# Antibody Fv designs against a Dyadobacter LuxR-type regulator

The target is a LuxR C-terminal-related transcriptional regulator from Dyadobacter, possibly a single domain of it.

Target sequence: MHLTKFPSFHSNAVIDGFSCLKPREWKILVLIVNDFTNSEIMNALNLKRRTILNLRNSIGDKLGLKDEHTLAIFASANRDVILFRYNLYRAKSGNQAIVLP

Starting Fv, numbered sequentially along each chain: VH: EVQLQESGPSLVKPSQTLSLTCSVTGDSVSIESWSWIRKFPGNKLEYMGYINREDYINYHPSLKSRISITRDTSKNQHYLQLSSVTTEDTATYYCANRNLDYWGEGTLVTVSA VL: DIVLTQSPATLSVTPGDSVSLSCRASQSVSGDLHWYQQKSHESPRLLIKYASYLESGIPSRFSGSGSGTDFTLSINSVETEDFGMYFCQQDDTSPDTFGGGTKLEIK

Here is the predicted structure of the unmutated complex.
Amino acid sequence: MHLTKFPSFHSNAVIDGFSCLKPREWKILVLIVNDFTNSEIMNALNLKRRTILNLRNSIGDKLGLKDEHTLAIFASANRDVILFRYNLYRAKSGNQAIVLP
Amino acid sequence: EVQLQESGPSLVKPSQTLSLTCSVTGDSVSIESWSWIRKFPGNKLEYMGYINREDYINYHPSLKSRISITRDTSKNQHYLQLSSVTTEDTATYYCANRNLDYWGEGTLVTVSA
Amino acid sequence: DIVLTQSPATLSVTPGDSVSLSCRASQSVSGDLHWYQQKSHESPRLLIKYASYLESGIPSRFSGSGSGTDFTLSINSVETEDFGMYFCQQDDTSPDTFGGGTKLEIK
């Protein structure tokens, strides 16, 4: 696998956490990276608000982030890394790209 | 440093279309999400709508029939069109990024006969 | 639309006073509540994002707290440069909405 290594404070723990993300968690994370609001995510995935908030907490836990606000800040700061890891996830899973609304 | 600047007419007649351009300079990114906001006399702010990195658009429901937000990534420009204006559309218009941490200087548009 | 109600509408203080500005949402916005300052003849300036995260370059006398529906911006020892308008804004539920603002003015 020809991957560029990712230096930084969170490279090891956060990268390992990406491998733990479930398909719906990846969908949520990609939508967050693309600046969708919670209500837009609810509509795009046809999920209830509590479900979205629970999935955001689960993603944050898997990525070693302390709370749901930290996930939004992390996603904004790490868009390129997240999308790179998403493409690897898709390649391994054979999945189609997430359809954005 | 990212810089935003609104441009367009400062006076528009009722029933016409208001057209504004936001020009983005510096380390602007073609993948950014961009917003239009206006401030009415009396310091009331209204979020008009945005276009995101994937060309998803969301407009304020009260403006949906009259508003258009578009972009031209080759020019690093974003556009606002508001049709059928009335004097109640008199406001200072701002462009900003989606997260509202970068704002243009604002441009006052007066709608008057 | 989510209504954000700011109080008080006007707050008259002397430099050195400590103050708290309130923003209440008509329904939960979780922590997607942000605070802006707008001085005369200037564009809005982001102060606090996600209820409590201080934006880079903002003085530490500013702080934010709250979650759900009740949010507070606090200024510890107001300085003369702090006078102006303060707005809260939510981006949890589309469309984004702003509060009506609090004017912080010199007594």

All structures and binding outcomes here are predicted by a model, and none has been measured.

## Heavy CDR1 and the light-chain loops

The heavy p.Ser33Asp variant shows weaker predicted binding than the starting design. The serine hydrogen-bonds to target Asp35, whereas the aspartate puts one negative charge beside another, which probably explains the loss. The salt bridge from heavy Glu54 to target Arg79 also disappears.

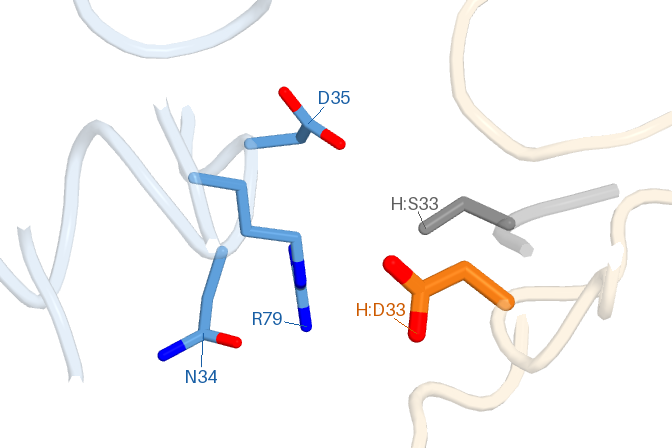
Heavy p.Ser33Asp near target Asn34, Asp35 and Arg79, with the old side chain gray, the new one orange and target residues blue. Throughout, dashed lines are the polar contacts of just the one model drawn; the text goes by what most predictions agree on, which may be fewer bonds.

The next design combines light p.Ser28Trp, p.Val29Gln, p.Tyr50Gln and p.Ser94Gln, and predicted affinity falls sharply. In the starting design, the light Ser28 backbone bonds to target Arg49, light Tyr50 lies against target His69, Ala72 and Ile73, and light Ser94 bonds to target Thr37, Ser39 and Glu40. The model cannot place the variant reliably, so no single mutation can be blamed.

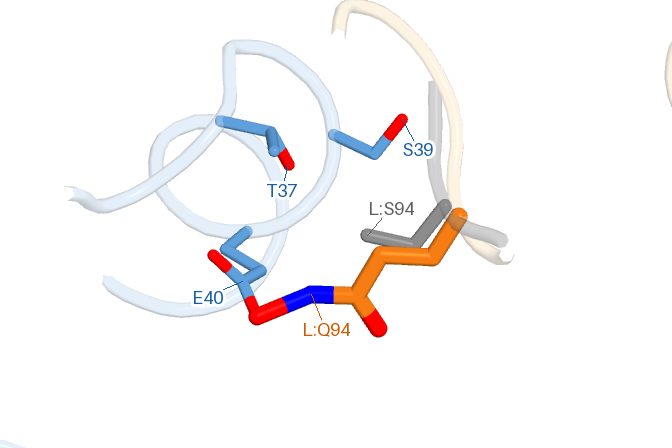
Light p.Ser94Gln with target Thr37, Ser39 and Glu40.

Introducing light p.Tyr50Gly alone lowers predicted affinity. The ring covers target His69, Ala72 and Ile73, while glycine makes no lasting contact. Burying this largely nonpolar patch appears to matter.

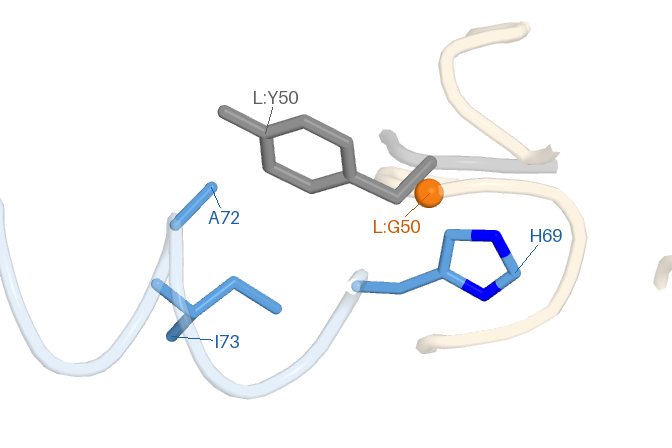
Light p.Tyr50Gly with target His69, Ala72 and Ile73.

By the model's reckoning, light p.Gly31Ser binds about as well as the starting design, which remains the best so far. Glycine only grazes target His69, whereas serine rests against it and forms a hydrogen bond. Light Tyr53 also gains contact with target Thr70, but the heavy Glu54 salt bridge is lost, and no net benefit emerges.

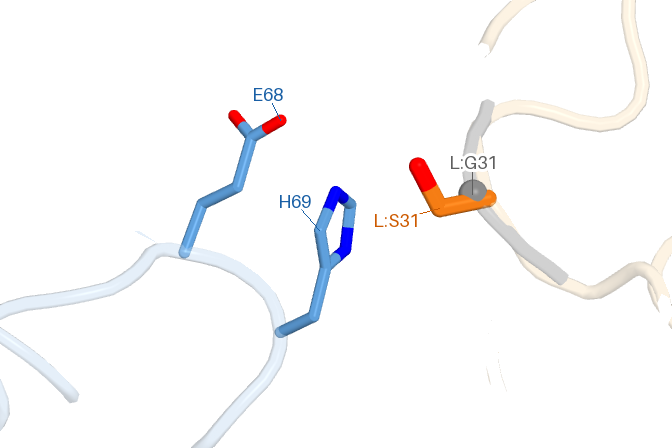
Light p.Gly31Ser with target Glu68 and His69.

## Light CDR1 and its surroundings

The light p.Asp32Tyr variant shows improved predicted binding and becomes the best design so far. The aspartate hardly reaches target Asn38. Tyrosine fits against target Asn38, Arg56 and His69 and hydrogen-bonds to Arg56, so the gain plausibly comes from a broad ring filling underused space. The heavy Glu54 salt bridge vanishes here too, suggesting that it is dispensable.

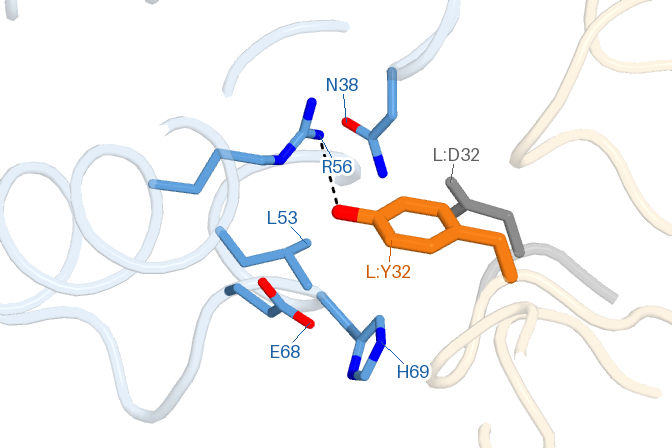
Light p.Asp32Tyr with target Asn38, Leu53, Arg56, Glu68 and His69.

With heavy p.Asp101Asn and light p.Ser30Asp, p.Gly31Arg and p.Asp92Glu added to that design, predicted affinity drops steeply. Light Asp30 gives up the serine's hydrogen bond to target Arg49 and sits near the like-charged target Glu68. Light Arg31 touches target His69 but lacks the glycine's backbone bond to it. Light Glu92 preserves the aspartate's interactions, and heavy position 101 stays off the target, leaving light positions 30 and 31 as the likelier causes.

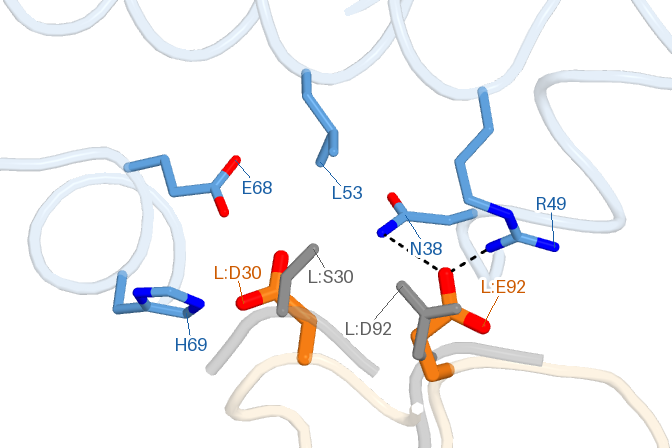
Light p.Asp92Glu and p.Ser30Asp with target Asn38, Arg49, Leu53, Glu68 and His69.

Introducing heavy p.Asp101Val with light p.Ser28Ala, p.Tyr32Ile and p.Ser94Thr lowers predicted affinity. Light Ile32 only skims target Asn38 and His69 and loses target Arg56. Light Thr94 keeps the serine's hydrogen bonds, and the other two positions have little or no contact to lose. Removal of the ring is the most plausible cause, though this design does not isolate it.

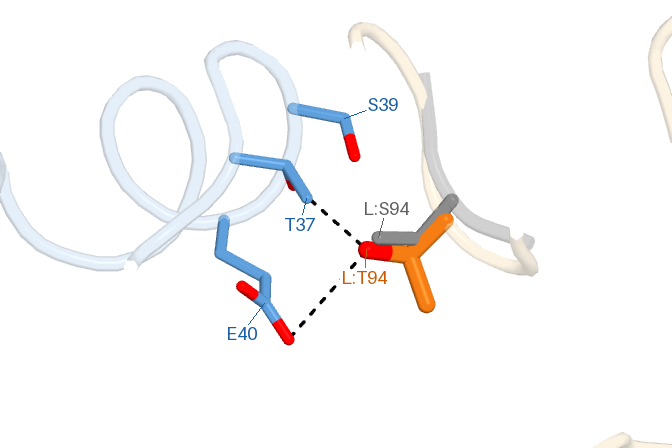
Light p.Ser94Thr with target Thr37, Ser39 and Glu40.

## Heavy CDR2 and light CDR3

The model rates the combination of heavy p.Glu54Ile and p.Asp101Glu with light p.Tyr32Phe and p.Asp91Ser a stronger binder than the best design so far, and all four mutations carry forward. Heavy Glu54 touches only target Leu100, while isoleucine also reaches target Asn34 and Phe36, a good match for a mostly hydrophobic surface. Heavy Arg53 gains a hydrogen bond to target Asn34. Light Phe32 stays against target Asn38 and Arg56 without the tyrosine's hydrogen bond or His69 contact. Light Ser91 remains marginal and heavy Glu101 stays off the target. The isoleucine is an attractive explanation, but the credit belongs to the set.

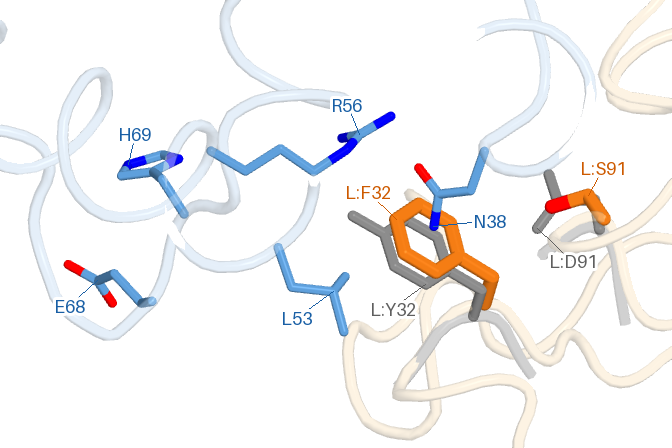
Light p.Tyr32Phe and p.Asp91Ser with target Asn38, Leu53, Arg56, Glu68 and His69.

The design carrying heavy p.Ser30Asn and p.Ile54Phe with light p.Ser91Asn and p.Thr93Ile shows reduced predicted binding. Heavy Phe54 keeps only target Leu100, and heavy Asn30 loses a backbone bond to target Arg79. Hydrogen bonds from heavy Ser33 to target Asp35, and from heavy Asn52 and Arg53 to target Asn34, also go. The mutated light residues keep similar contacts, so the damage seems to lie on the heavy side.

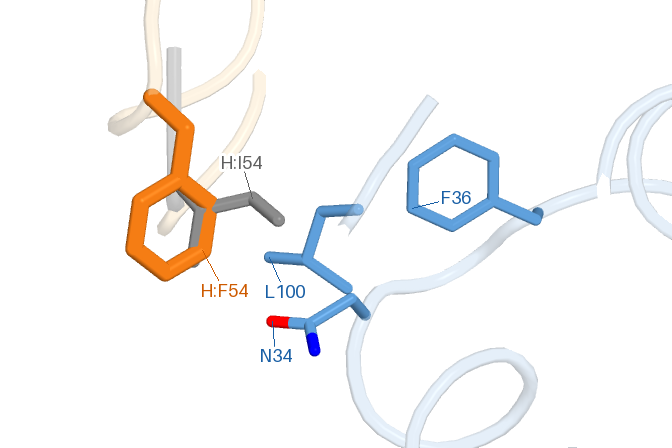
Heavy p.Ile54Phe with target Asn34, Phe36 and Leu100.

When the mutation is light p.Thr93Ser, predicted affinity holds roughly steady, and the threonine is kept. Its contact with target Ser39 gives way to glancing ones with target Thr37, Ser39 and Arg49. The threonine's methyl group apparently contributes little.

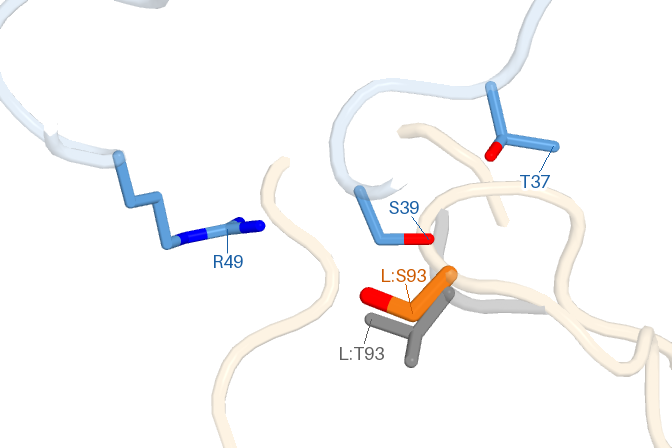
Light p.Thr93Ser with target Thr37, Ser39 and Arg49.

Introducing light p.Ser91His leaves predicted affinity about the same and is not carried forward. Both side chains merely brush target Thr37. A salt bridge appears between heavy Arg98 and target Glu40, without evident benefit.

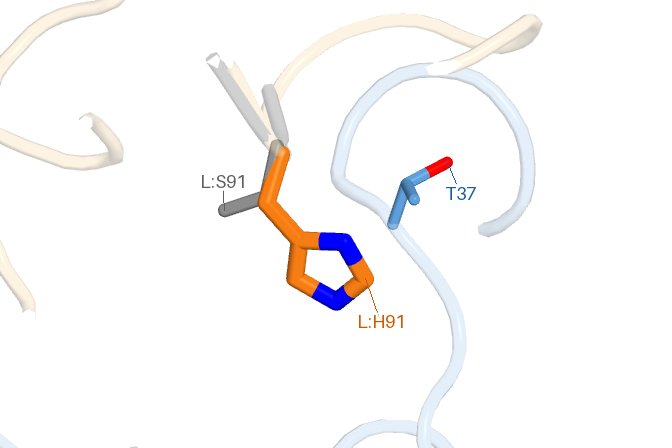
Light p.Ser91His with target Thr37.

## The loops around target Asp35 to Glu40

By the model's reckoning, heavy p.Ser33Asp, p.Tyr56Phe and p.Arg98Glu with light p.Ser91Gly make a far weaker binder than the best design so far. No dependable arrangement of the complex emerges. Heavy Ser33 and Arg98 both meet target Asp35, so making both acidic plausibly causes repulsion, consistent with the first design. The effect of removing the hydroxyl from heavy Tyr56, which lies against target Phe36, Glu40 and Pro101, cannot be separated out.

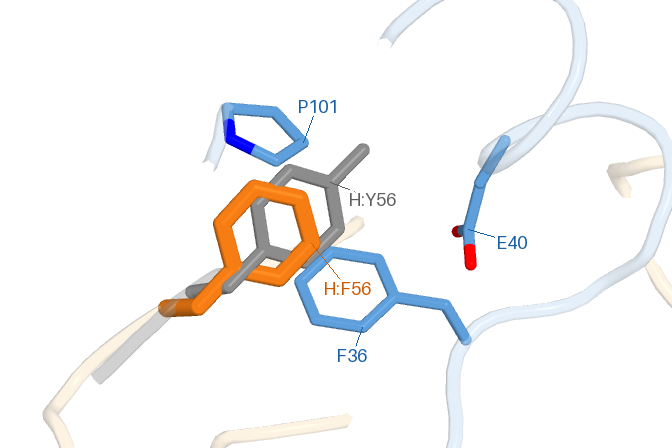
Heavy p.Tyr56Phe, overlaid on the earlier design's pose, with target Phe36, Glu40 and Pro101.

The variant with light p.Ser28Asn, p.Tyr50Ser, p.Thr93Tyr and p.Asp96Tyr shows greatly reduced predicted binding. New contacts do form: light Asn28 and Tyr93 hydrogen-bond to target Arg49, and light Tyr96 meets target Thr37. However, light Ser50 leaves target Ala72 and Ile73 for a bond to His69. Light Asp92 also loses its backbone bond to target Asn38, and heavy Arg53 loses target Asn34. The new contacts seem unable to make up for these losses.

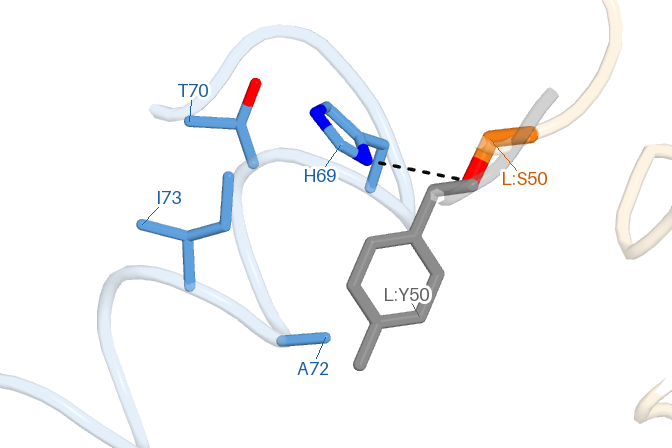
Light p.Tyr50Ser with target His69, Thr70, Ala72 and Ile73.

With heavy p.Asn99Arg, predicted affinity is essentially unchanged, so the asparagine stays. Arginine turns a faint contact with target Asp35 into a salt bridge, while light Ser94 fits less closely against target Glu40. Charge pairs near solvent often yield little once the cost of shedding water is paid, which may apply here.

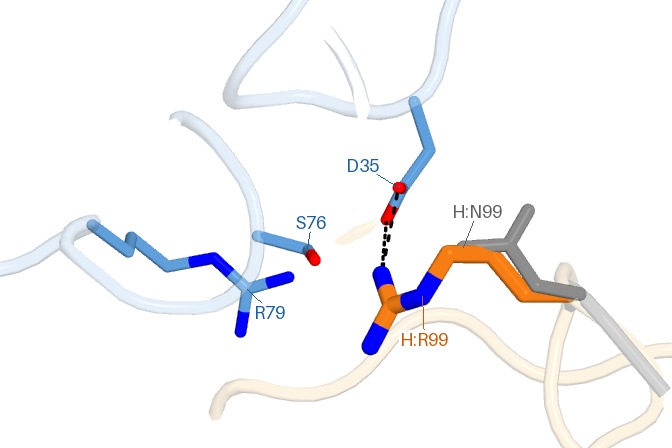
Heavy p.Asn99Arg with target Asp35, Ser76 and Arg79.

Introducing heavy p.Tyr56Leu with light p.Tyr53Ala, p.Asp92Phe and p.Asp96Pro lowers predicted affinity severely, and the model finds no trustworthy binding mode. The set removes the heavy Tyr56 ring, the light Tyr53 ring over target His69 and Ile73, and the light Asp92 salt bridge to target Arg49. Proline could also distort light CDR3, where Asp92 makes backbone bonds to target Asn38 and Ser39. Any of these could contribute.

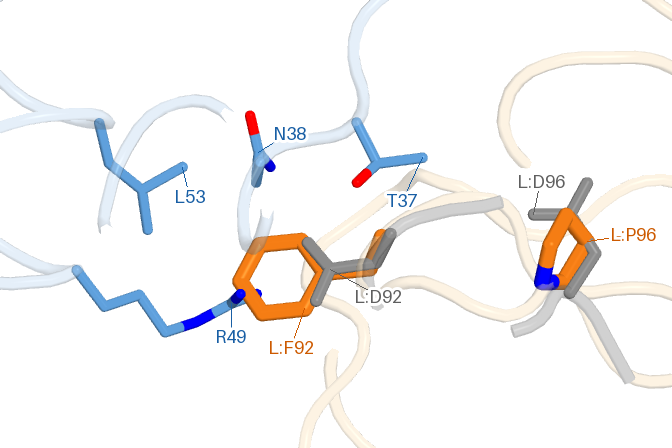
Light p.Asp92Phe and p.Asp96Pro, overlaid on the earlier design's pose, with target Thr37, Asn38, Arg49 and Leu53.

The model judges heavy p.Asn58Glu with light p.Phe32Arg, p.Tyr53Met and p.Ser94Asn a much weaker binder than the best design so far. Heavy Glu58 replaces a hydrogen bond to target Glu40 with a like-charge approach, and light Arg32 brings positive charge up to target Arg56. Light Met53 keeps target Ile73 but loses His69, while light Asn94 preserves the serine's bonds. Repulsion is the likeliest explanation.

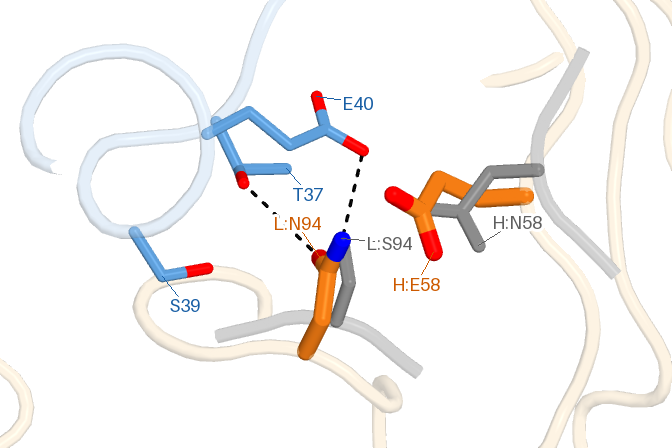
Light p.Ser94Asn and heavy p.Asn58Glu with target Thr37, Ser39 and Glu40.

## The interface as a whole

The best design overall differs from the start by heavy p.Glu54Ile and p.Asp101Glu and light p.Asp32Phe and p.Asp91Ser. It is predicted to bind far better than the starting Fv, with a confidently modelled interface.

Final sequence: VH: EVQLQESGPSLVKPSQTLSLTCSVTGDSVSIESWSWIRKFPGNKLEYMGYINRIDYINYHPSLKSRISITRDTSKNQHYLQLSSVTTEDTATYYCANRNLEYWGEGTLVTVSA VL: DIVLTQSPATLSVTPGDSVSLSCRASQSVSGFLHWYQQKSHESPRLLIKYASYLESGIPSRFSGSGSGTDFTLSINSVETEDFGMYFCQQSDTSPDTFGGGTKLEIK

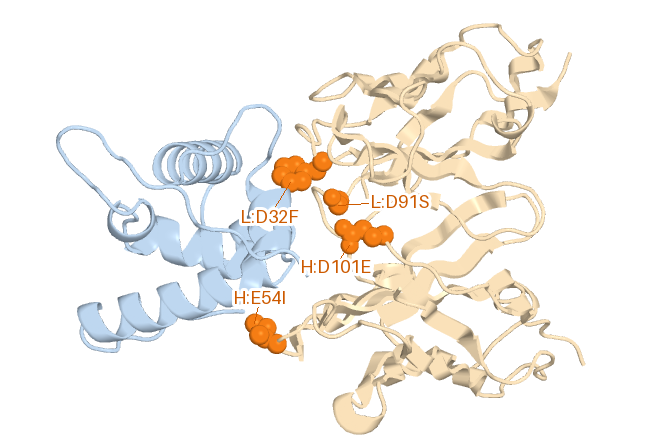
The final complex, with the target pale blue, the binder pale orange and side chains that differ from the start as orange spheres.

The predictions favor an aromatic ring at light 32, against target Asn38 and Arg56, and tyrosine at light 50, over target Ala72 and Ile73. Single mutations support both positions. Evidence from combined mutations also favors isoleucine at heavy 54, beside target Phe36 and Leu100, and keeping the rings at heavy 56 and light 53.

Around the target loop from Asp35 to Glu40, the modelled interface relies on hydrogen bonds. Heavy Ser33 serves target Asp35, while heavy Tyr50, heavy Asn58 and a small polar residue at light 94 serve target Glu40. Light Asp92 pairs with the target backbone at Asn38 and Ser39 and, with light Ser30, holds target Arg49.

The predictions argue against acidic side chains near target Asp35, Glu40 or Glu68, arginine facing target Arg56, and small replacements for the contacting rings. Light 91 and 93 tolerate some change, but extra hydrogen bonds or salt bridges alone bring no clear predicted gain. The favored designs cover more of the target with well-fitted side chains while preserving its central polar contacts.